The starting design is a helical minibinder of 77 residues, modelled against a protein from an ABC transporter of Eubacteriales.

Target: MLQIVEVRKSYGSLVAVRDVSLEIPSGEVWALCGPNGAGKTTLLKMMAGLIPPDEGSLNWGAYGPRGDVGVFKKSVHYVPQKVALYPNLTVGETLRFFAKLRDADNLQGVLERFALLDLQNRLLRTLSGGQKQRVAVAQAFLGGGEYLLLDEPTVNLDREQADGLKEALRGFADKGGTVIISTHIADDLVSGFVNHRVLMERGSVASVS

Starting design: SLTEDNWKESLKEIIALLEKKKKENPEHKEEFDEMLKKVKGVKTIQDFKDNLDKLYNFFGEHGGFPEFIKIVKKLFF

Co-folded model of the target and the binder:
């Protein structure tokens, strides 16, 4: 369970996250919904342990910074909205790099799940935005983990690609993982897919449904 | 390839790159300071590998990605 207790984060005079409390069970897929500037990315980065809150606390259970830091770093995979991919490597080289870093044994399965087998020899600079997004999301599934945190993962995905992503995220959650994605209010990805939606407005939670 | 002899030198280069990019990005100083704290605490080759995973996206988001890739490329490619 990820427990978020009265967290606040400011950048100068901008209060990005005001007073957010959430309890997110393991085995579930949650969405942070709202317009740009609502605090979604800032909250995700705090959940990823990339930035601390100014006030309040986050608790990842046995996998948080209060536990074994090495276990936490392996347990959490964060995919930013703008994923850097080195243009002069192939898809295969890029994913093998991440597989080596994580001592992953599931590279073949990930290539199949994300329809990347036929693209393995393609240089990343030759890929469409949607194909690059598939590579970026696929690398997050290498080597397992307990938390998948994805910032607007459907950008540049067509319907078939979005369905493939949903299936992969459900599979991760069904094995006891926790998935949190961010999205704008009108994103079809969340409709009928996520366990809960968190509507964010001006740094606060307006509703949980 | 990544060895017990070469990761510490590359870690020093990564720290220097983070310090350089922090000065160039004062709006993100706190994020750089948190990443520097993590990287300076690295004591094993496994910890180094774990941080490279996070640094890949960090430099992509905040600048310095080509320089980071040059460092990593000599270790893995």
């Amino acid at each position: 369970m990820l427990q978020i207790v009265e967290v606040r984060k400011s950048y100068g005079s901008l209060v990005a996250v005001r007073d957010v409390s959430l309890e997110i069970p393991s085995g579930e897929v949650w969405a942070l919904c709202g317009p740009n500037g609502a605090g979604k990315t800032t909250l995700l980065k705090m959940m990823a342990g990339l930035i601390p809150p100014d006030e309040g606390s986050l608790n990842w259970g046995a996998y948080g910074p209060r536990g074994d830091v090495g276990v936490f770093k392996k347990s959490v995979h964060y995919v930013p909205q703008k994923v850097a991919l080195y243009p002069n490597l192939t898809v295969g080289e890029t994913l093998r790099f991440f597989a080596k870093l994580r001592d992953a044994d599931n590279l073949q399965g990930v290539l199949e799940r994300f329809a990347l087998l036929d693209l393995q020899n393609r240089l990343l600079r030759t890929l469409s935005g949607g194909q690059k997004q598939r590579v970026a999301v696929a690398q997050a599934f290498l080597g397992g983990g307990e938390y998948l945190l994805l910032d607007e993962p459907t950008v540049n995905l067509d319907r078939e690609q979005a369905d493939g992503l949903k299936e992969a995220l459900r599979g991760f959650a069904d094995k006891g993982g926790t998935v949190i994605i961010s999205t704008h209010i009108a994103d079809d990805l969340v409709s009928g897919f996520v366990n809960h939606r968190v509507l964010m407005e001006r740094g606060s939670v307006a509703s949980v449904s | 390839s990544l060895t017990e002899d070469n990761w510490k030198e590359s870690l020093k280069e990564i720290i220097a790159l983070l310090e350089k990019k922090k000065k160039e990005n004062p709006e993100h100083k706190e994020e750089f300071d948190e990443m520097l704290k993590k990287v300076k605490g690295v004591k094993t080759i496994q910890d180094f590998k774990d941080n490279l995973d996070k640094l890949y996206n960090f430099f992509g988001e905040h600048g310095g990605f080509p320089e980071f890739i040059k460092i990593v490329k000599k270790l893995f490619f």

The binder's third and fourth helices form most of the interface. Its L52, Y56, V72, F76 and F77 cover a hydrophobic patch made by the target's F97, F98 and L101, while F65 and I69 rest on the target loop around Y86. At the rim, the binder's K49, D53 and E61 form salt bridges with the target's D103, R102 and K45, respectively. All structures and binding effects described here are computed predictions, not laboratory measurements.

Round 1 tries L52E/D53Q/F77H, which ranks far lower than the start and is dropped. The model cannot place this variant reliably. In the third helix and the tail, it makes hydrophobic contacts with the target's L101 and F97 polar and removes the charge that pairs with R102. Any of these changes could be costly.

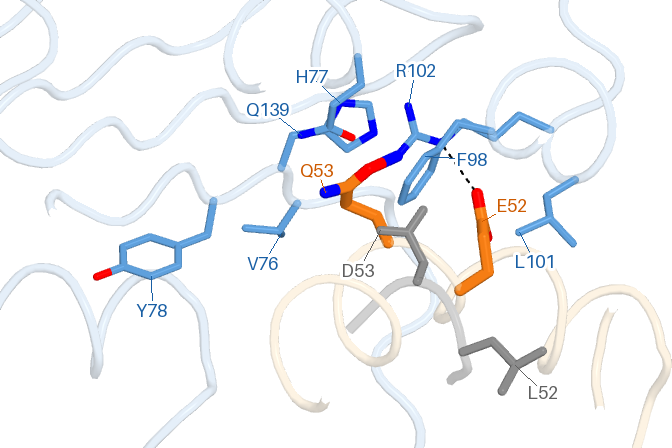
Binder swaps L52E and D53Q near the target's F98, L101 and R102, with old side chains gray, new ones orange and target residues blue. Only one of the repeated predictions is pictured each time, with dashes for its possible hydrogen bonds; the description keeps to bonds found in a majority of the models.

Round 2 makes the single swap K54E, which is predicted to improve binding greatly and becomes the best design so far. In the third helix, the lysine donated a hydrogen bond to the backbone of the target's V76. The glutamate instead lies against the target's L50 and forms a salt bridge with its K73. Matching that positive charge seems to outweigh the contacts lost by E30, E31 and E34 in the binder's second helix.

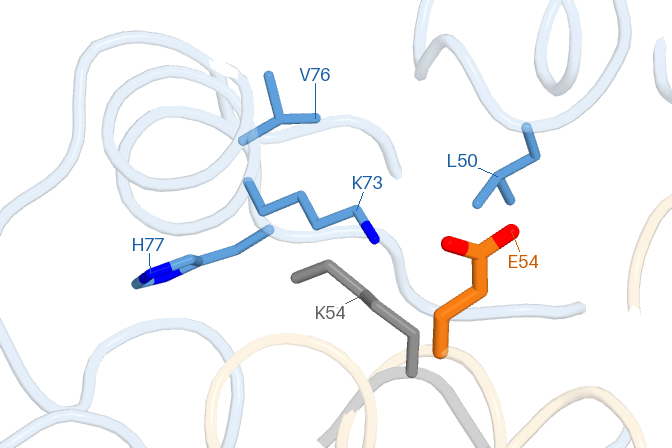
K54E beside the target's L50, K73 and V76.

In round 3, E54K/E61R comes out behind in the prediction and is set aside. Both third-helix positions give up salt bridges: K54 still touches the target's L50 but no longer pairs with its K73, and R61 puts a positive charge near the target's K45. These lysines appear to favor acidic partners.

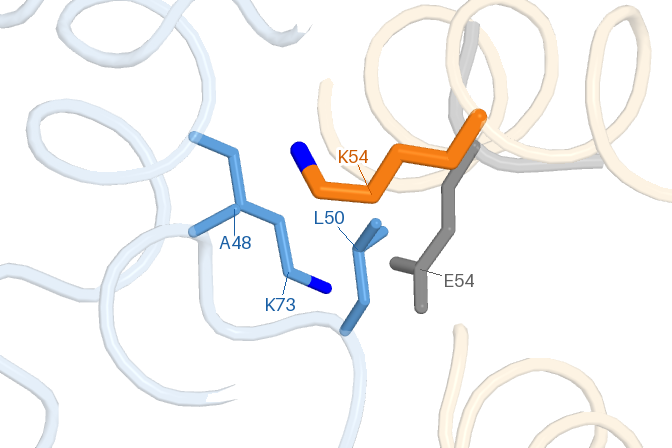
E54K with the target's A48, L50 and K73.

Round 4 tests K49R/L52W, and the pair underperforms badly in silico. The tryptophan reaches the target's F97 and F98 as well as L101. The arginine hydrogen bonds to the target backbone but loses the salt bridge with D103, and the binder's F76 loses a backbone hydrogen bond to the target's K100. Wider hydrophobic contact may not repay those losses, or the large ring may crowd the patch. Neither swap is kept.

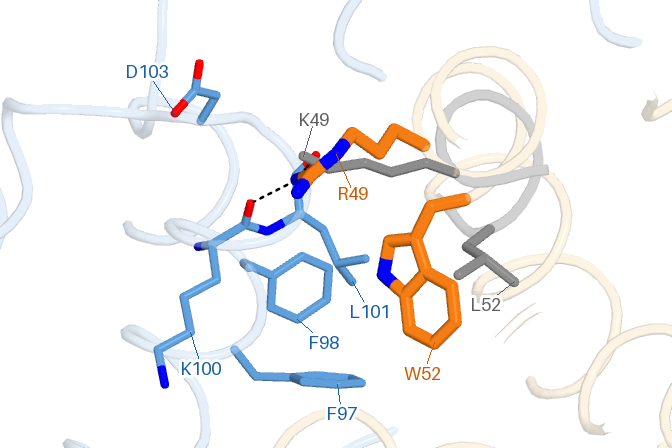
K49R and L52W among the target's F97, F98, K100, L101 and D103.

L52F/E61L/F76L, in round 5, is expected to reduce affinity sharply and is also discarded. Like tryptophan, F52 spreads over the hydrophobic patch. However, L61 only grazes the target's A84 and cannot pair with K45, while the smaller L76 in the fourth helix no longer reaches the target's L101. The cost cannot be assigned to one swap.

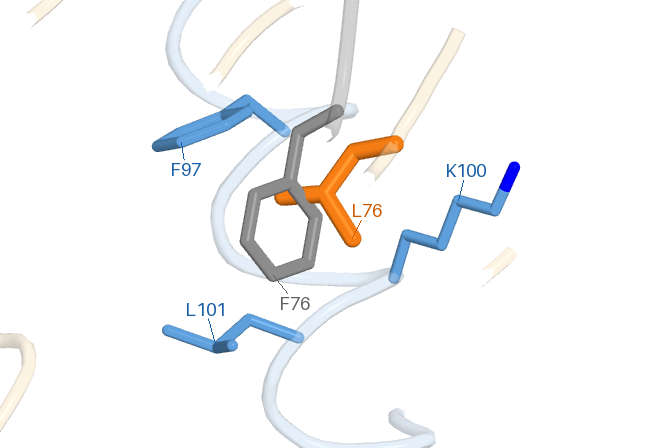
F76L next to the target's F97, K100 and L101.

Round 6 brings K49Y/N57D/F76M, which ranks far lower and is not retained. No dependable bound structure emerges, so only the old contacts offer clues. Tyrosine cannot replace the salt bridge to the target's D103, aspartate puts a charge where asparagine met the target's P80, and methionine removes an aromatic ring from the patch.

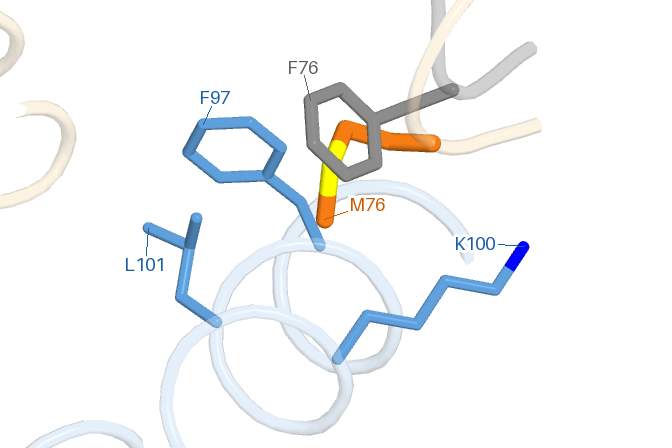
F76M with the target's F97, K100 and L101.

With D50L/E54K, round 7 is predicted to impair binding, so the K54E design stays. In the third helix, the new leucine extends position 50's contact from the target's G70 to K73 and K74. K54 hydrogen bonds to the target backbone but forfeits the salt bridge with K73. Since K54E helped on its own, reversing it is the likeliest cause.

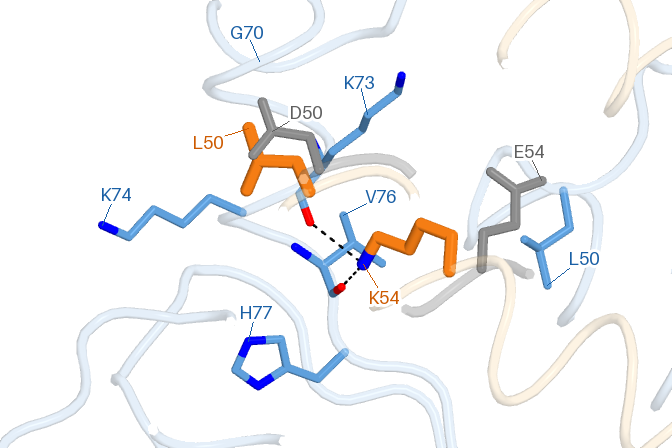
D50L and E54K near the target's L50, G70, K73, K74 and V76.

Round 8 combines N57Y/F76K/F77Y, and it comes out far behind in the prediction. Y57 keeps the contact with the target's P80, adds F98 and Q139, and hydrogen bonds to the latter. Y77 shifts onto the target's K100 and L101, but K76 finds no stable partner. Trading a well-packed phenylalanine for a charge could mask any benefit at 57. All three swaps are dropped.

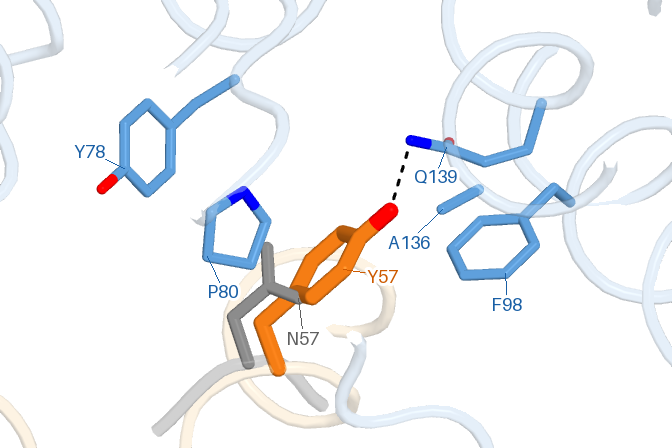
N57Y among the target's Y78, P80, F98 and Q139.

In round 9, K49R/Y56I/E61H underperforms by a wide margin and is discarded. Its placement on the target is uncertain. The binder's Y56 had packed against the target's A84, F97 and F98 and hydrogen bonded to the A84 backbone; isoleucine has neither the ring nor the hydroxyl. The other swaps alter side chains that paired with the target's D103 and K45.

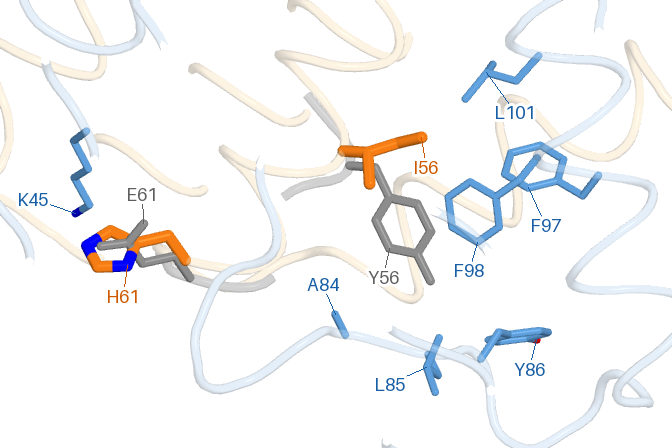
Y56I and E61H near the target's K45, A84, F97 and F98.

Round 10 tries E34D, which ranks about level with the best design so far and is not adopted. This second-helix glutamate only brushes the target's P52, and the shorter aspartate makes no lasting contact. There seems to be little to lose here.

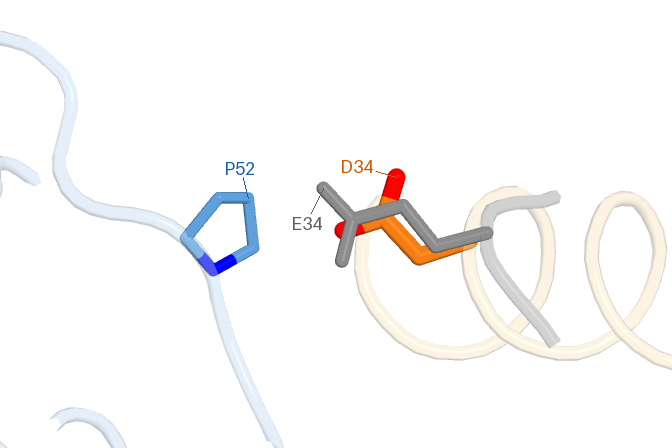
E34D near the target's P52.

D50S, in round 11, leaves predicted binding essentially unchanged and is not kept either. Serine touches the target's K73, whereas aspartate touched G70. The aspartate formed no salt bridge, which may be why its charge is dispensable.

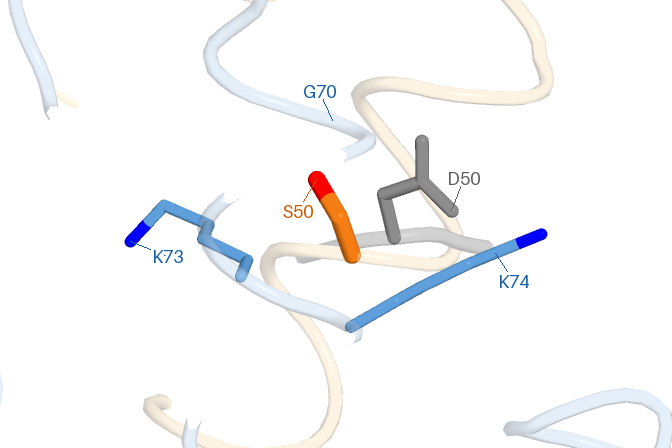
D50S beside the target's G70, K73 and K74.

Round 12 pairs D50T/I69M, which is expected to enhance affinity and becomes the best design so far. Threonine rests on the target's K73, as serine did, and M69 in the fourth helix keeps isoleucine's contact with the target's Y86. Threonine's extra methyl group or methionine's flexibility might improve the fit, but the contacts do not reveal which matters.

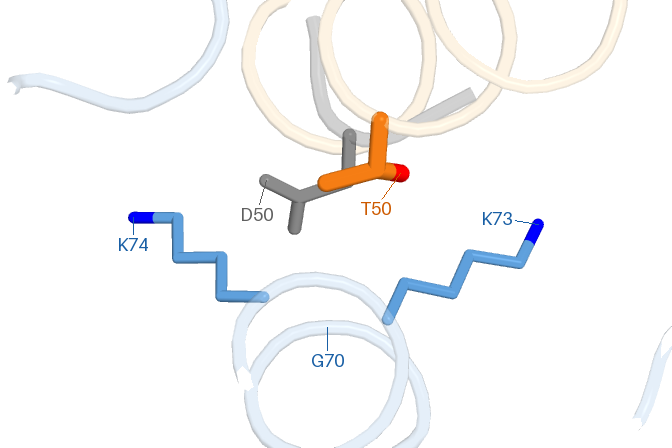
D50T beside the target's G70, K73 and K74.

In round 13, M69W/F77W ranks far lower and is dropped. W69 reaches beyond the target's Y86 to L89 and F97. Meanwhile, W77 retains only F97, losing phenylalanine's contacts with the target's L89 and E93, and the binder's F65 slips off the target's L85. The bulky rings may be competing for the same surface.

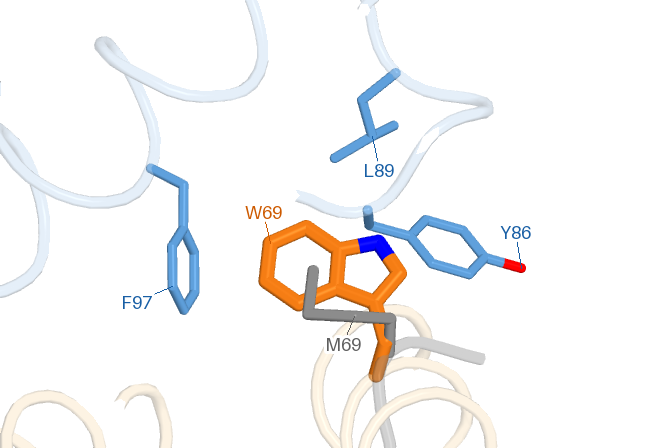
M69W against the target's Y86, L89 and F97.

Round 14 applies E34D to the updated design, and the prediction hardly moves. Again a faint contact with the target's P52 disappears, supporting a peripheral role for this position. The glutamate stays.

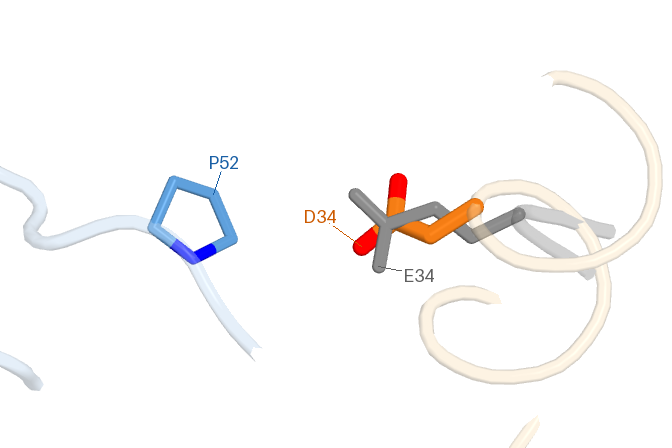
E34D with the target's P52.

Round 15 introduces Q46D/L52V/N57F, all in the third helix, and it outperforms the best design so far in silico and is carried forward. Valine contacts the target's F97 as well as L101. F57 adds the target's F98 and Q139 to P80, much as tyrosine did, but this time the binder's F76 is intact. D46 replaces a barely engaged glutamine and sits near the like-charged D103 of the target. Better hydrophobic packing plausibly offsets that repulsion, though no swap is tested alone.

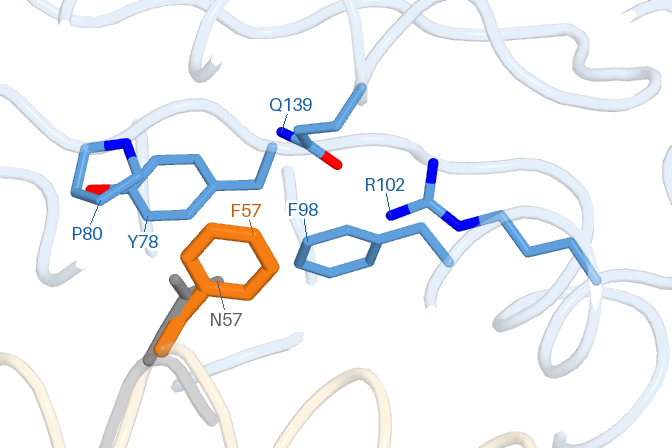
N57F among the target's Y78, P80, F98, R102 and Q139.

The best design overall carries Q46D/D50T/L52V/K54E/N57F/I69M. It ranks far higher than the start, and its interface is modelled with confidence.

Final design: SLTEDNWKESLKEIIALLEKKKKENPEHKEEFDEMLKKVKGVKTIDDFKTNVDELYFFFGEHGGFPEFMKIVKKLFF

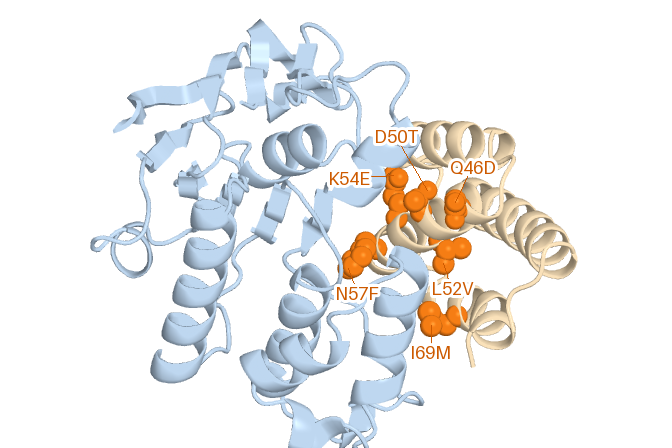
The final complex, with the target pale blue, the binder pale orange and side chains that differ from the start as orange spheres.

For this target, the predictions favor a hydrophobic core with matched charges around it. The target's F97, F98 and L101 are best covered by a compact aliphatic residue at binder position 52, aromatic rings at 56, 57, 76 and 77, and valine at 72. The binder's F65 and a medium-sized hydrophobic residue at 69 cover the target's Y86 loop. At the rim, the clearest preference is glutamate at 54, facing the target's K73. The favored design also keeps E61, D53 and K49 opposite the target's K45, R102 and D103. Position 50 accepts a small polar residue, and 34 tolerates shortening.

The predictions argue against positive charges facing the target's lysines, charged residues on the hydrophobic patch, large rings at 52, tryptophans at 69 and 77 together, and replacing Y56 or F76. Most of these cautions come from combined swaps, so they are less certain for any single position.